Our target is a magnesium transporter from an unclassified Novosphingobium, and the stretch we work with may be only one domain of it.

Target sequence: MTLEEANQTLRSGDGDIRPIIDWLHDEDATVLLPLLLDAETRTSVLYILSELPARRIPAPLRAAIREMMPGLDGPERLWAEEVLSDFCE

The site combines two kinds of surface. Helices supply Ile17, Tyr47, Leu78 and Trp79, which are greasy or aromatic, along with the acids Glu51, Glu81 and Glu82. Loops add Gly13 to Asp16, and Asp73 with Gly74.

The binder is a nanobody, numbered here sequentially along the chain. In the starting model, Arg30 and Asp32 in CDR1 meet Tyr47, and Arg30 also pairs with Glu51. In CDR2, Ile52 and Trp58 cover the area around Leu78, while Arg56 faces Glu81 and Glu82. CDR3 reaches Ile17, Tyr47 and the Gly13 loop.

Starting binder: QVQLQESGGGLVQAGGSLRLSCAASRSFSRIDALNWYRQPPGMQRELVATIISSGRTWYADSVKGRFTISRDRARNTVYLQMNSLKPEDTGVYYCNAFGWPAEYSVPKHYWGQGTQVTVSS

The structures come from a prediction model, and every verdict on binding is computed from how that model scores the interface; nothing here is measured. Each round makes its replacements on the template, meaning the best design so far.

## Round 1: positions 35, 58 and 105

We begin with N35F in CDR1, W58L in CDR2 and S105L in CDR3. Under N35F, W58L and S105L together, the predicted affinity of this binder moves sharply downward, so the template stays.

In the template, Asn35 sits against the target's Pro75, Trp58 spreads over Asp73, Gly74, Arg77 and Leu78, and Ser105 only grazes the loop near Ile17. The new model is too uncertain to read contacts from. Losing Trp58's broad aromatic surface may contribute, but the three changes can't be separated.

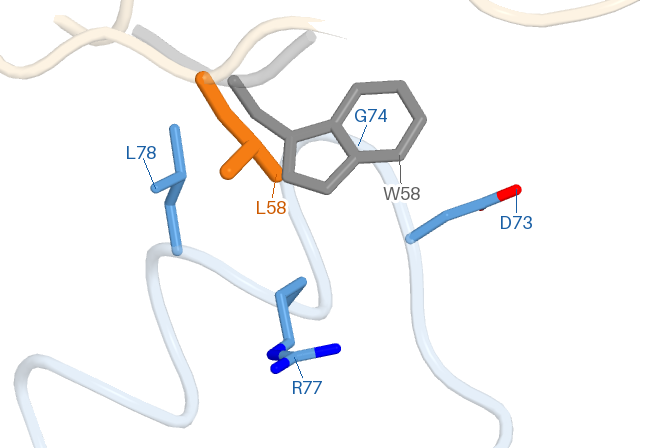
W58L in close-up, with the old side chain in gray, the new one in orange, and the target's Asp73, Gly74, Arg77 and Leu78 in blue. The close-ups each come from a single predicted structure, whose polar contacts are dashed; the text counts only contacts that most of the models share.

## Round 2: positions 54, 56 and 104

Next come S54P and R56M in CDR2, with Y104V in CDR3. S54P, R56M and Y104V against the template: worse, by prediction. The template stays.

Ser54 had a hydrogen bond to Glu82, and Pro54 has no steady contact. Arg56 had salt bridges with Glu81 and Glu82, and Met56 keeps only the contact with Leu78. Tyr104's contacts with Ile17 and Arg18 go too. A likely factor is that an uncharged methionine can't answer two acids.

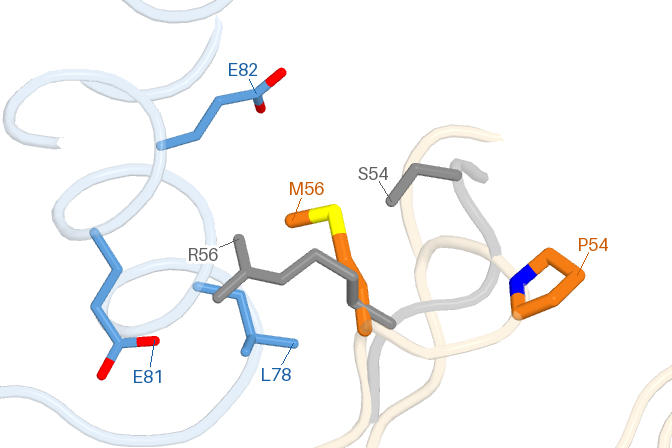
S54P and R56M beside the target's Leu78, Glu81 and Glu82.

## Round 3: positions 99, 100 and 105

This round stays within CDR3: G99A, W100Y and S105G. With G99A, W100Y and S105G, the binder is modelled as holding the target far more firmly, and all three replacements enter the template.

Tyr100 still touches Ile17 and Tyr47, as Trp100 did, and adds a hydrogen bond to Tyr47. Gly105 gains a backbone-to-backbone hydrogen bond with Ile17, while Val106 gives up its own with Gly15. Ala99 has no steady contact, just like the glycine before it. The tyrosine's hydroxyl, which can hydrogen-bond while the ring stays aromatic, probably helps, though the gain belongs to the set.

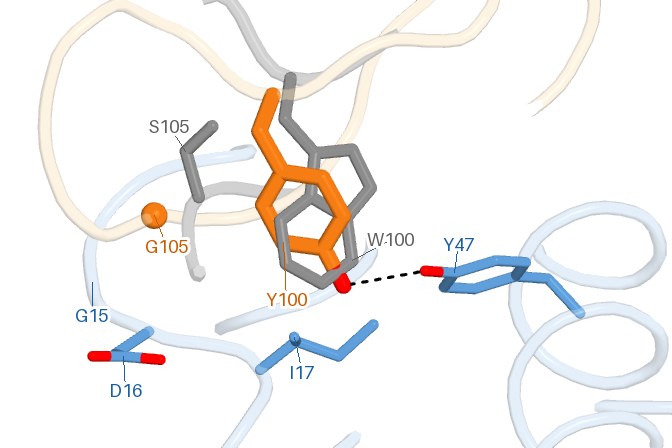
W100Y and S105G beside the target's Gly15, Asp16, Ile17 and Tyr47.

## Round 4: positions 30, 105 and 107

On the new template we try R30L in CDR1, with G105T and P107L in CDR3. Carrying R30L, G105T and P107L, the binder is predicted to bind far worse than the template, which stays.

Arg30's salt bridge with Glu51 disappears, and Leu30 finds no steady partner. Thr105 loses the backbone bond to Ile17, although neighbouring Tyr104 picks one up. Leu107 keeps Tyr47 but not Ile17. Swapping a positive charge for a greasy side chain opposite an acid is a plausible part of the cost.

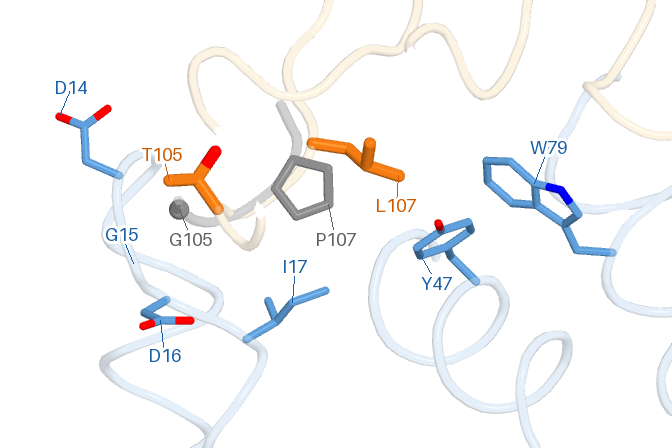
G105T and P107L beside the target's Asp14, Gly15, Asp16, Ile17, Tyr47 and Trp79.

## Round 5: positions 106, 107 and 108

Three neighbours in CDR3 change together: V106W, P107M and K108Y. Within the binder, the V106W, P107M and K108Y change is computed to decrease its affinity for the target. The template stays.

Trp106 moves from Gly13 and Asp16 to Asp14 and Gly15. Met107 keeps both Ile17 and Tyr47, and Tyr108 trades Gly13 for Asp14. Meanwhile the unchanged Tyr100 loses its hydrogen bond to Tyr47. Perhaps the much larger tryptophan disturbs the loop, but the contacts don't settle it.

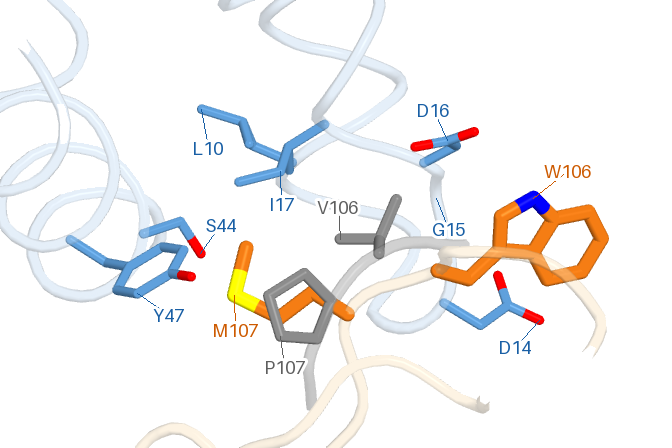
V106W and P107M beside the target's Leu10, Asp14, Gly15, Asp16, Ile17, Ser44 and Tyr47.

## Round 6: positions 56, 104 and 105

Now R56Y in CDR2 joins Y104T and G105N in CDR3. R56Y, Y104T and G105N likely make this a much looser binder than the template, which stays.

Tyr56 rests on Glu82 but has neither of arginine's salt bridges, nor its hydrogen bond to the backbone of Leu78. Thr104 loses its hold on Arg18, and Asn105 swaps the backbone bond with Ile17 for contact with Asp14. Tyr100 and Pro107 also come away from Ile17. The missing positive charge beside two acids is one reasonable suspect among several.

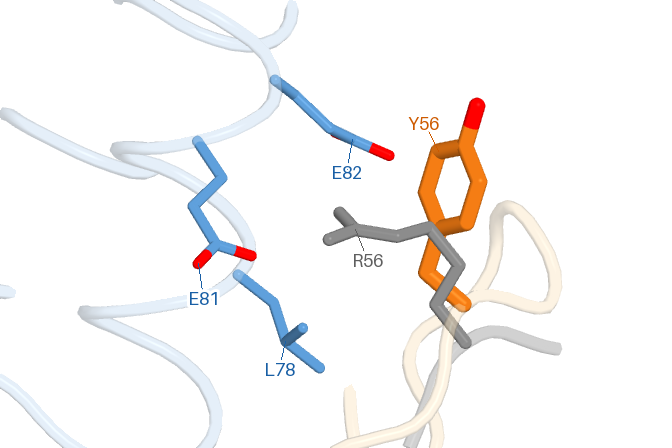
R56Y beside the target's Leu78, Glu81 and Glu82.

## Round 7: positions 50, 98 and 100

The replacements are T50I in CDR2, with F98M and Y100H in CDR3. Under T50I, F98M and Y100H, the predicted affinity moves a long way downward, and the template stays.

Thr50 had been against Gly74 and Pro75, Phe98 against Thr43, Tyr47 and Trp79, and Tyr100 against Ile17 and Tyr47. The model can't place the new version reliably, so their replacements' contacts are unknown. Two aromatic side chains change at once, one losing its aromaticity altogether, which may matter near Tyr47.

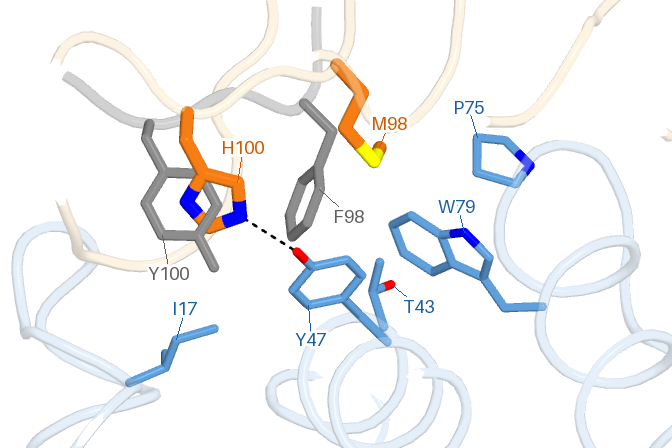
F98M and Y100H beside the target's Ile17, Thr43, Tyr47, Pro75 and Trp79.

## Round 8: positions 32, 52 and 108

Here we take D32Y in CDR1, I52V in CDR2 and K108Y in CDR3. D32Y, I52V and K108Y against the template: worse, in the computed ranking. The template stays.

Tyr32 reaches Ile17, Tyr47 and Trp79, more surface than Asp32 touched, but the hydrogen bond to Tyr47 is gone. Val52 keeps all of isoleucine's partners, while Tyr108 loses Gly13. Arg30 drops its salt bridge with Glu51 and ends up near the like-charged Arg18. That lost charge pairing may outweigh the extra aromatic contact.

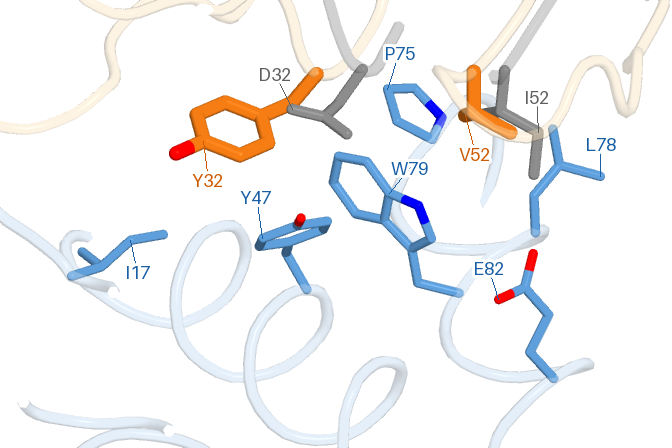
D32Y and I52V beside the target's Ile17, Tyr47, Pro75, Leu78, Trp79 and Glu82.

## Round 9: positions 29, 101 and 109

This time it is S29Y in CDR1, with P101I and H109F in CDR3. With S29Y, P101I and H109F, the binder is modelled as holding the target more firmly, and the template takes on all three.

Only position 109 shows a direct change: His109 grazed Thr43, whereas Phe109 settles against it. Tyr29 and Ile101 have no steady contact, before or after. Elsewhere Thr50 gains Leu78, while Arg56 loses its pairing with Glu82. The larger aromatic ring at 109 is the likeliest visible contributor, but the other two can't be ruled out.

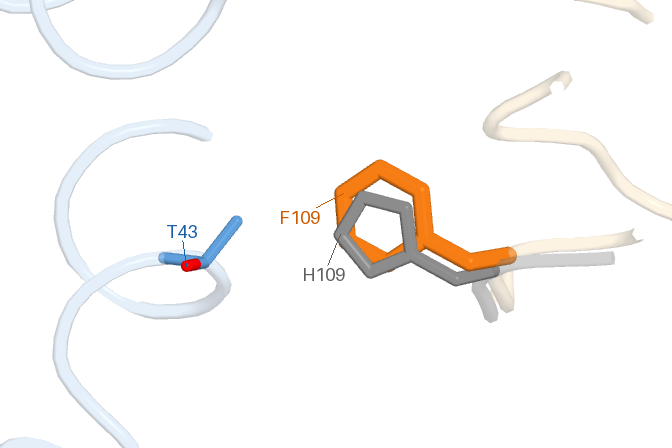
H109F beside the target's Thr43.

## Round 10: positions 30, 35 and 109

From the updated template we test R30H and N35G in CDR1, and F109L in CDR3. Carrying R30H, N35G and F109L, the binder is predicted to bind far worse than the template, which stays.

His30 has no steady contact where Arg30 paired with Glu51. Gly35 loses even the light touch on Pro75, and Leu109 lets go of Thr43. Histidine is a weaker and less dependable positive charge than arginine, which could explain part of the drop.

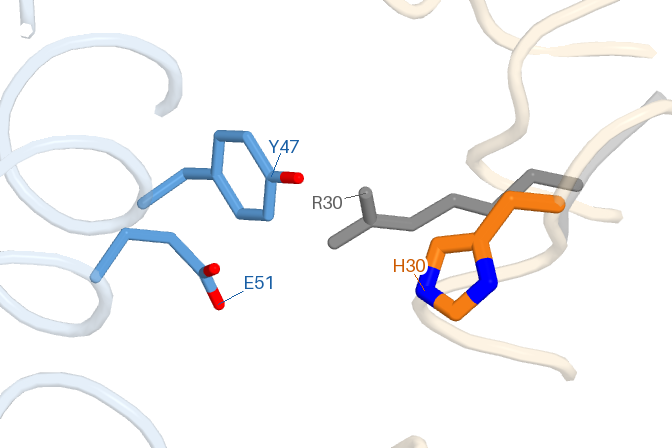
R30H beside the target's Tyr47 and Glu51.

## Round 11: positions 54, 56 and 98

S54V and R56N fall in CDR2, and F98Y in CDR3. Within the binder, the S54V, R56N and F98Y change is not expected to alter its affinity for the target noticeably. The template stays.

Val54 gives up the hydrogen bond to Glu82, and Asn56 exchanges arginine's contacts with the two acids for Leu78. Tyr98 stays on Tyr47 and Trp79, as phenylalanine did, probably because both are aromatic. Why the CDR2 losses cost nothing overall is not clear from the contacts.

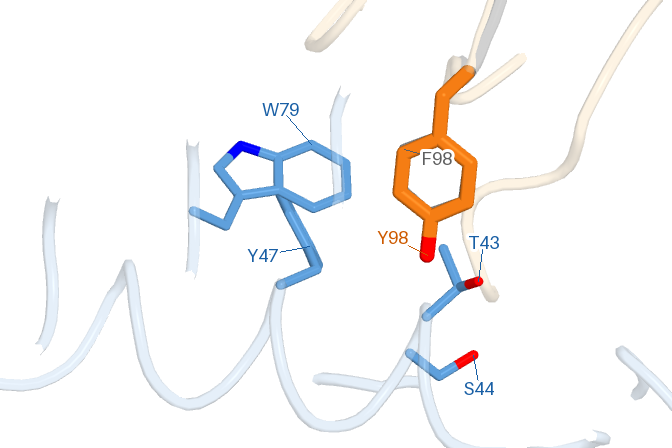
F98Y beside the target's Thr43, Ser44, Tyr47 and Trp79.

## Round 12: positions 35, 52 and 54

We turn to N35V in CDR1, with I52M and S54Y in CDR2. N35V, I52M and S54Y likely make this a looser binder than the template, which stays.

The direct contacts look healthy. Val35 settles on Pro75, Met52 keeps Pro75, Leu78 and Trp79, and Tyr54 retains the hydrogen bond to Glu82 while adding contact. The losses fall on unchanged neighbours: Asp32 on Tyr47, Ala33 on Trp79 and Thr50 on Leu78. Bulkier side chains may be shifting those neighbours, though that is only an inference.

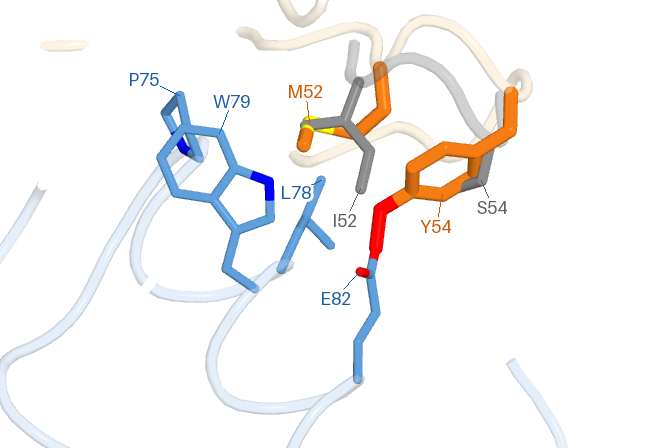
I52M and S54Y beside the target's Pro75, Leu78, Trp79 and Glu82.

## Round 13: positions 50, 100 and 105

T50N in CDR2 is combined with Y100F and G105P in CDR3. Under T50N, Y100F and G105P, the predicted affinity falls steeply, and the template stays.

There is no dependable pose to inspect. What was at stake is clearer: Thr50 on Gly74, Pro75 and Leu78, Tyr100's hydrogen bond to Tyr47, and Gly105's backbone bond with Ile17. Phenylalanine keeps the ring but has no hydroxyl, so that side-chain hydrogen bond is unavailable to it.

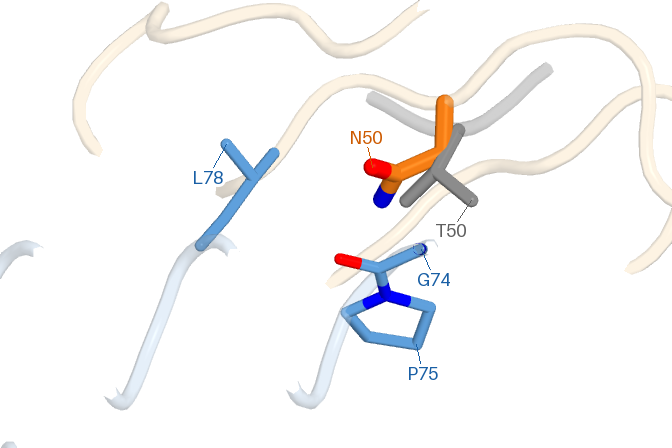
T50N beside the target's Gly74, Pro75 and Leu78.

## Round 14: positions 33, 50 and 105

The set is A33I in CDR1, T50F in CDR2 and G105N in CDR3. A33I, T50F and G105N against the template: far worse, by prediction. The template stays.

Ala33 sits on Trp79, and Thr50 on Gly74, Pro75 and Leu78. Again the new pose is too doubtful to interpret. All three side chains grow, so crowding is a fair guess.

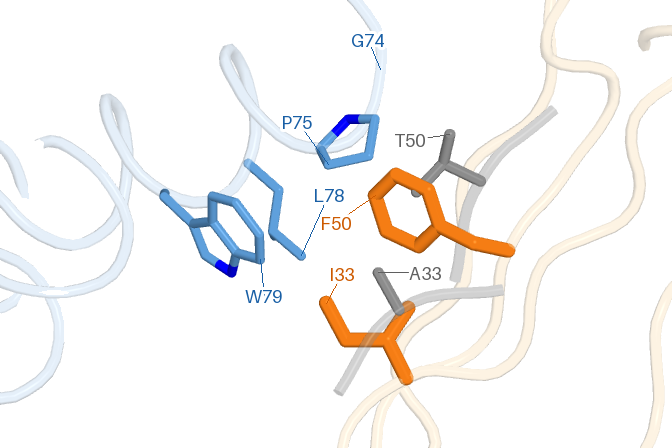
A33I and T50F beside the target's Gly74, Pro75, Leu78 and Trp79.

## Round 15: positions 33, 58 and 107

A33Y, W58F and P107N touch one CDR each. With A33Y, W58F and P107N, the binder is modelled as holding the target far less firmly, so the template stays.

Trp58 covered Asp73, Gly74, Arg77 and Leu78, and Pro107 touched Ile17 and Tyr47. The fate of those contacts can't be read from so uncertain a model. Phenylalanine is aromatic but smaller than tryptophan, so it may cover less.

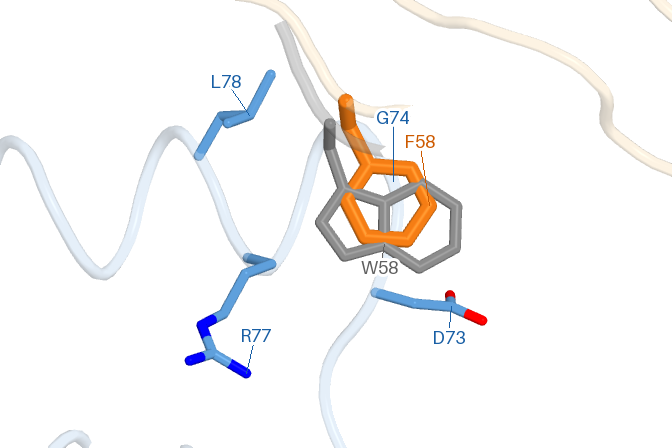
W58F beside the target's Asp73, Gly74, Arg77 and Leu78.

## Round 16: positions 50, 57 and 105

T50I and T57V are in CDR2, G105Y in CDR3. Carrying T50I, T57V and G105Y, the binder is predicted to bind far worse than the template, which stays.

Thr57 merely brushed Leu78, so the more substantial contacts at risk were Thr50's and the backbone bond between Gly105 and Ile17. The model gives no trustworthy replacement for either. A large tyrosine in place of glycine may crowd the loop.

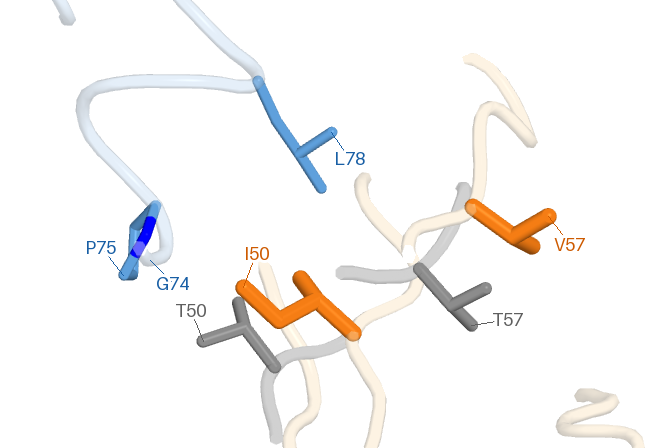
T50I and T57V beside the target's Gly74, Pro75 and Leu78.

## Round 17: positions 32, 105 and 107

D32E in CDR1 is paired with G105D and P107L in CDR3. Within the binder, the D32E, G105D and P107L change is computed to decrease its affinity for the target by a large margin. The template stays.

Glu32 still touches Tyr47 but loses the hydrogen bond and lies near the like-charged Glu51. Asp105 gains a salt bridge and a backbone hydrogen bond to Arg18, yet gives up the bond with Ile17. Leu107 keeps its partners, while Tyr100 loses Ile17 and its hydrogen bond to Tyr47. Repulsion between the two acids may contribute.

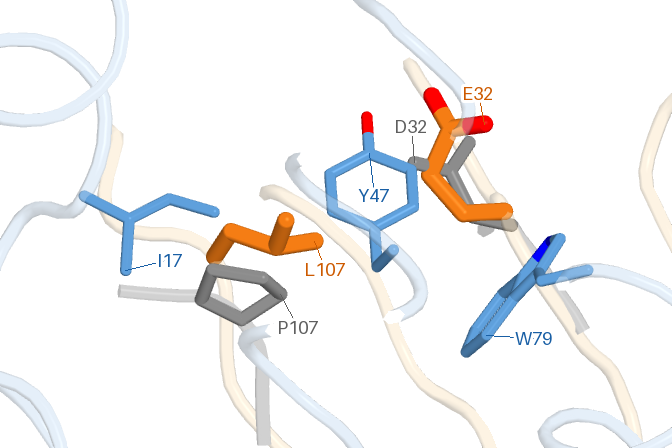
D32E and P107L beside the target's Ile17, Tyr47 and Trp79.

## Where the template ends up

The overall best is the design from round 9, carrying S29Y, G99A, W100Y, P101I, S105G and H109F. It is predicted to bind far better than the starting binder.

Final binder: QVQLQESGGGLVQAGGSLRLSCAASRSFYRIDALNWYRQPPGMQRELVATIISSGRTWYADSVKGRFTISRDRARNTVYLQMNSLKPEDTGVYYCNAFAYIAEYGVPKFYWGQGTQVTVSS

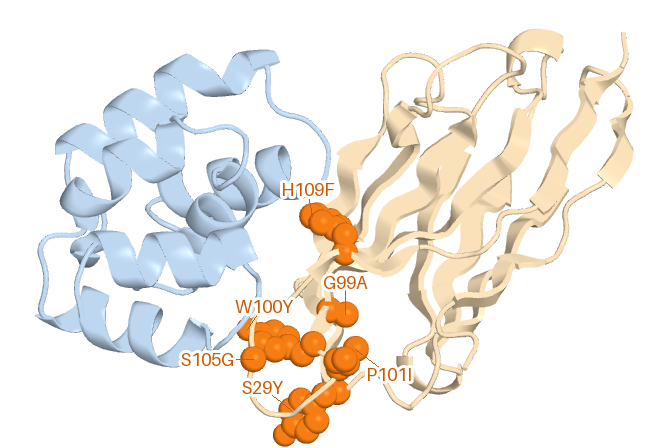
The whole final complex, with the target in pale blue, the binder in pale orange, and the side chains that differ from the start as orange spheres.

## What this target wants from a binder

The predictions favor an aromatic centre with charge at its edges. Around Tyr47, they favor tyrosine at 100, able to touch and hydrogen-bond, and an aromatic at 98, where phenylalanine and tyrosine both serve. At 109, phenylalanine against Thr43 looks better than histidine or leucine. Tryptophan at 58 suits the Leu78 area, and both smaller greasy substitutes came in sets that fell far behind.

For charge, arginine at 30 facing Glu51 is favored over leucine or histidine, and aspartate at 32 over tyrosine or glutamate. Arginine at 56 makes sense beside Glu81 and Glu82, but asparagine there came in a set that broke even, so it is helpful rather than proven essential. The hydrogen bond from Ser54 deserves the same caution.

Small residues matter as well. Glycine at 105 is favored over everything else tried there, and threonine at 50 and alanine at 33 were never improved on. Proline at 107 held its place too, even against leucine and methionine, which kept some or all of its contacts.

So avoid bulk at 33, 50 and 105, and avoid giving up the charge at 30. Nearly all of this was learned from replacements made in threes, so each lesson about a single position remains a lean, not a proof.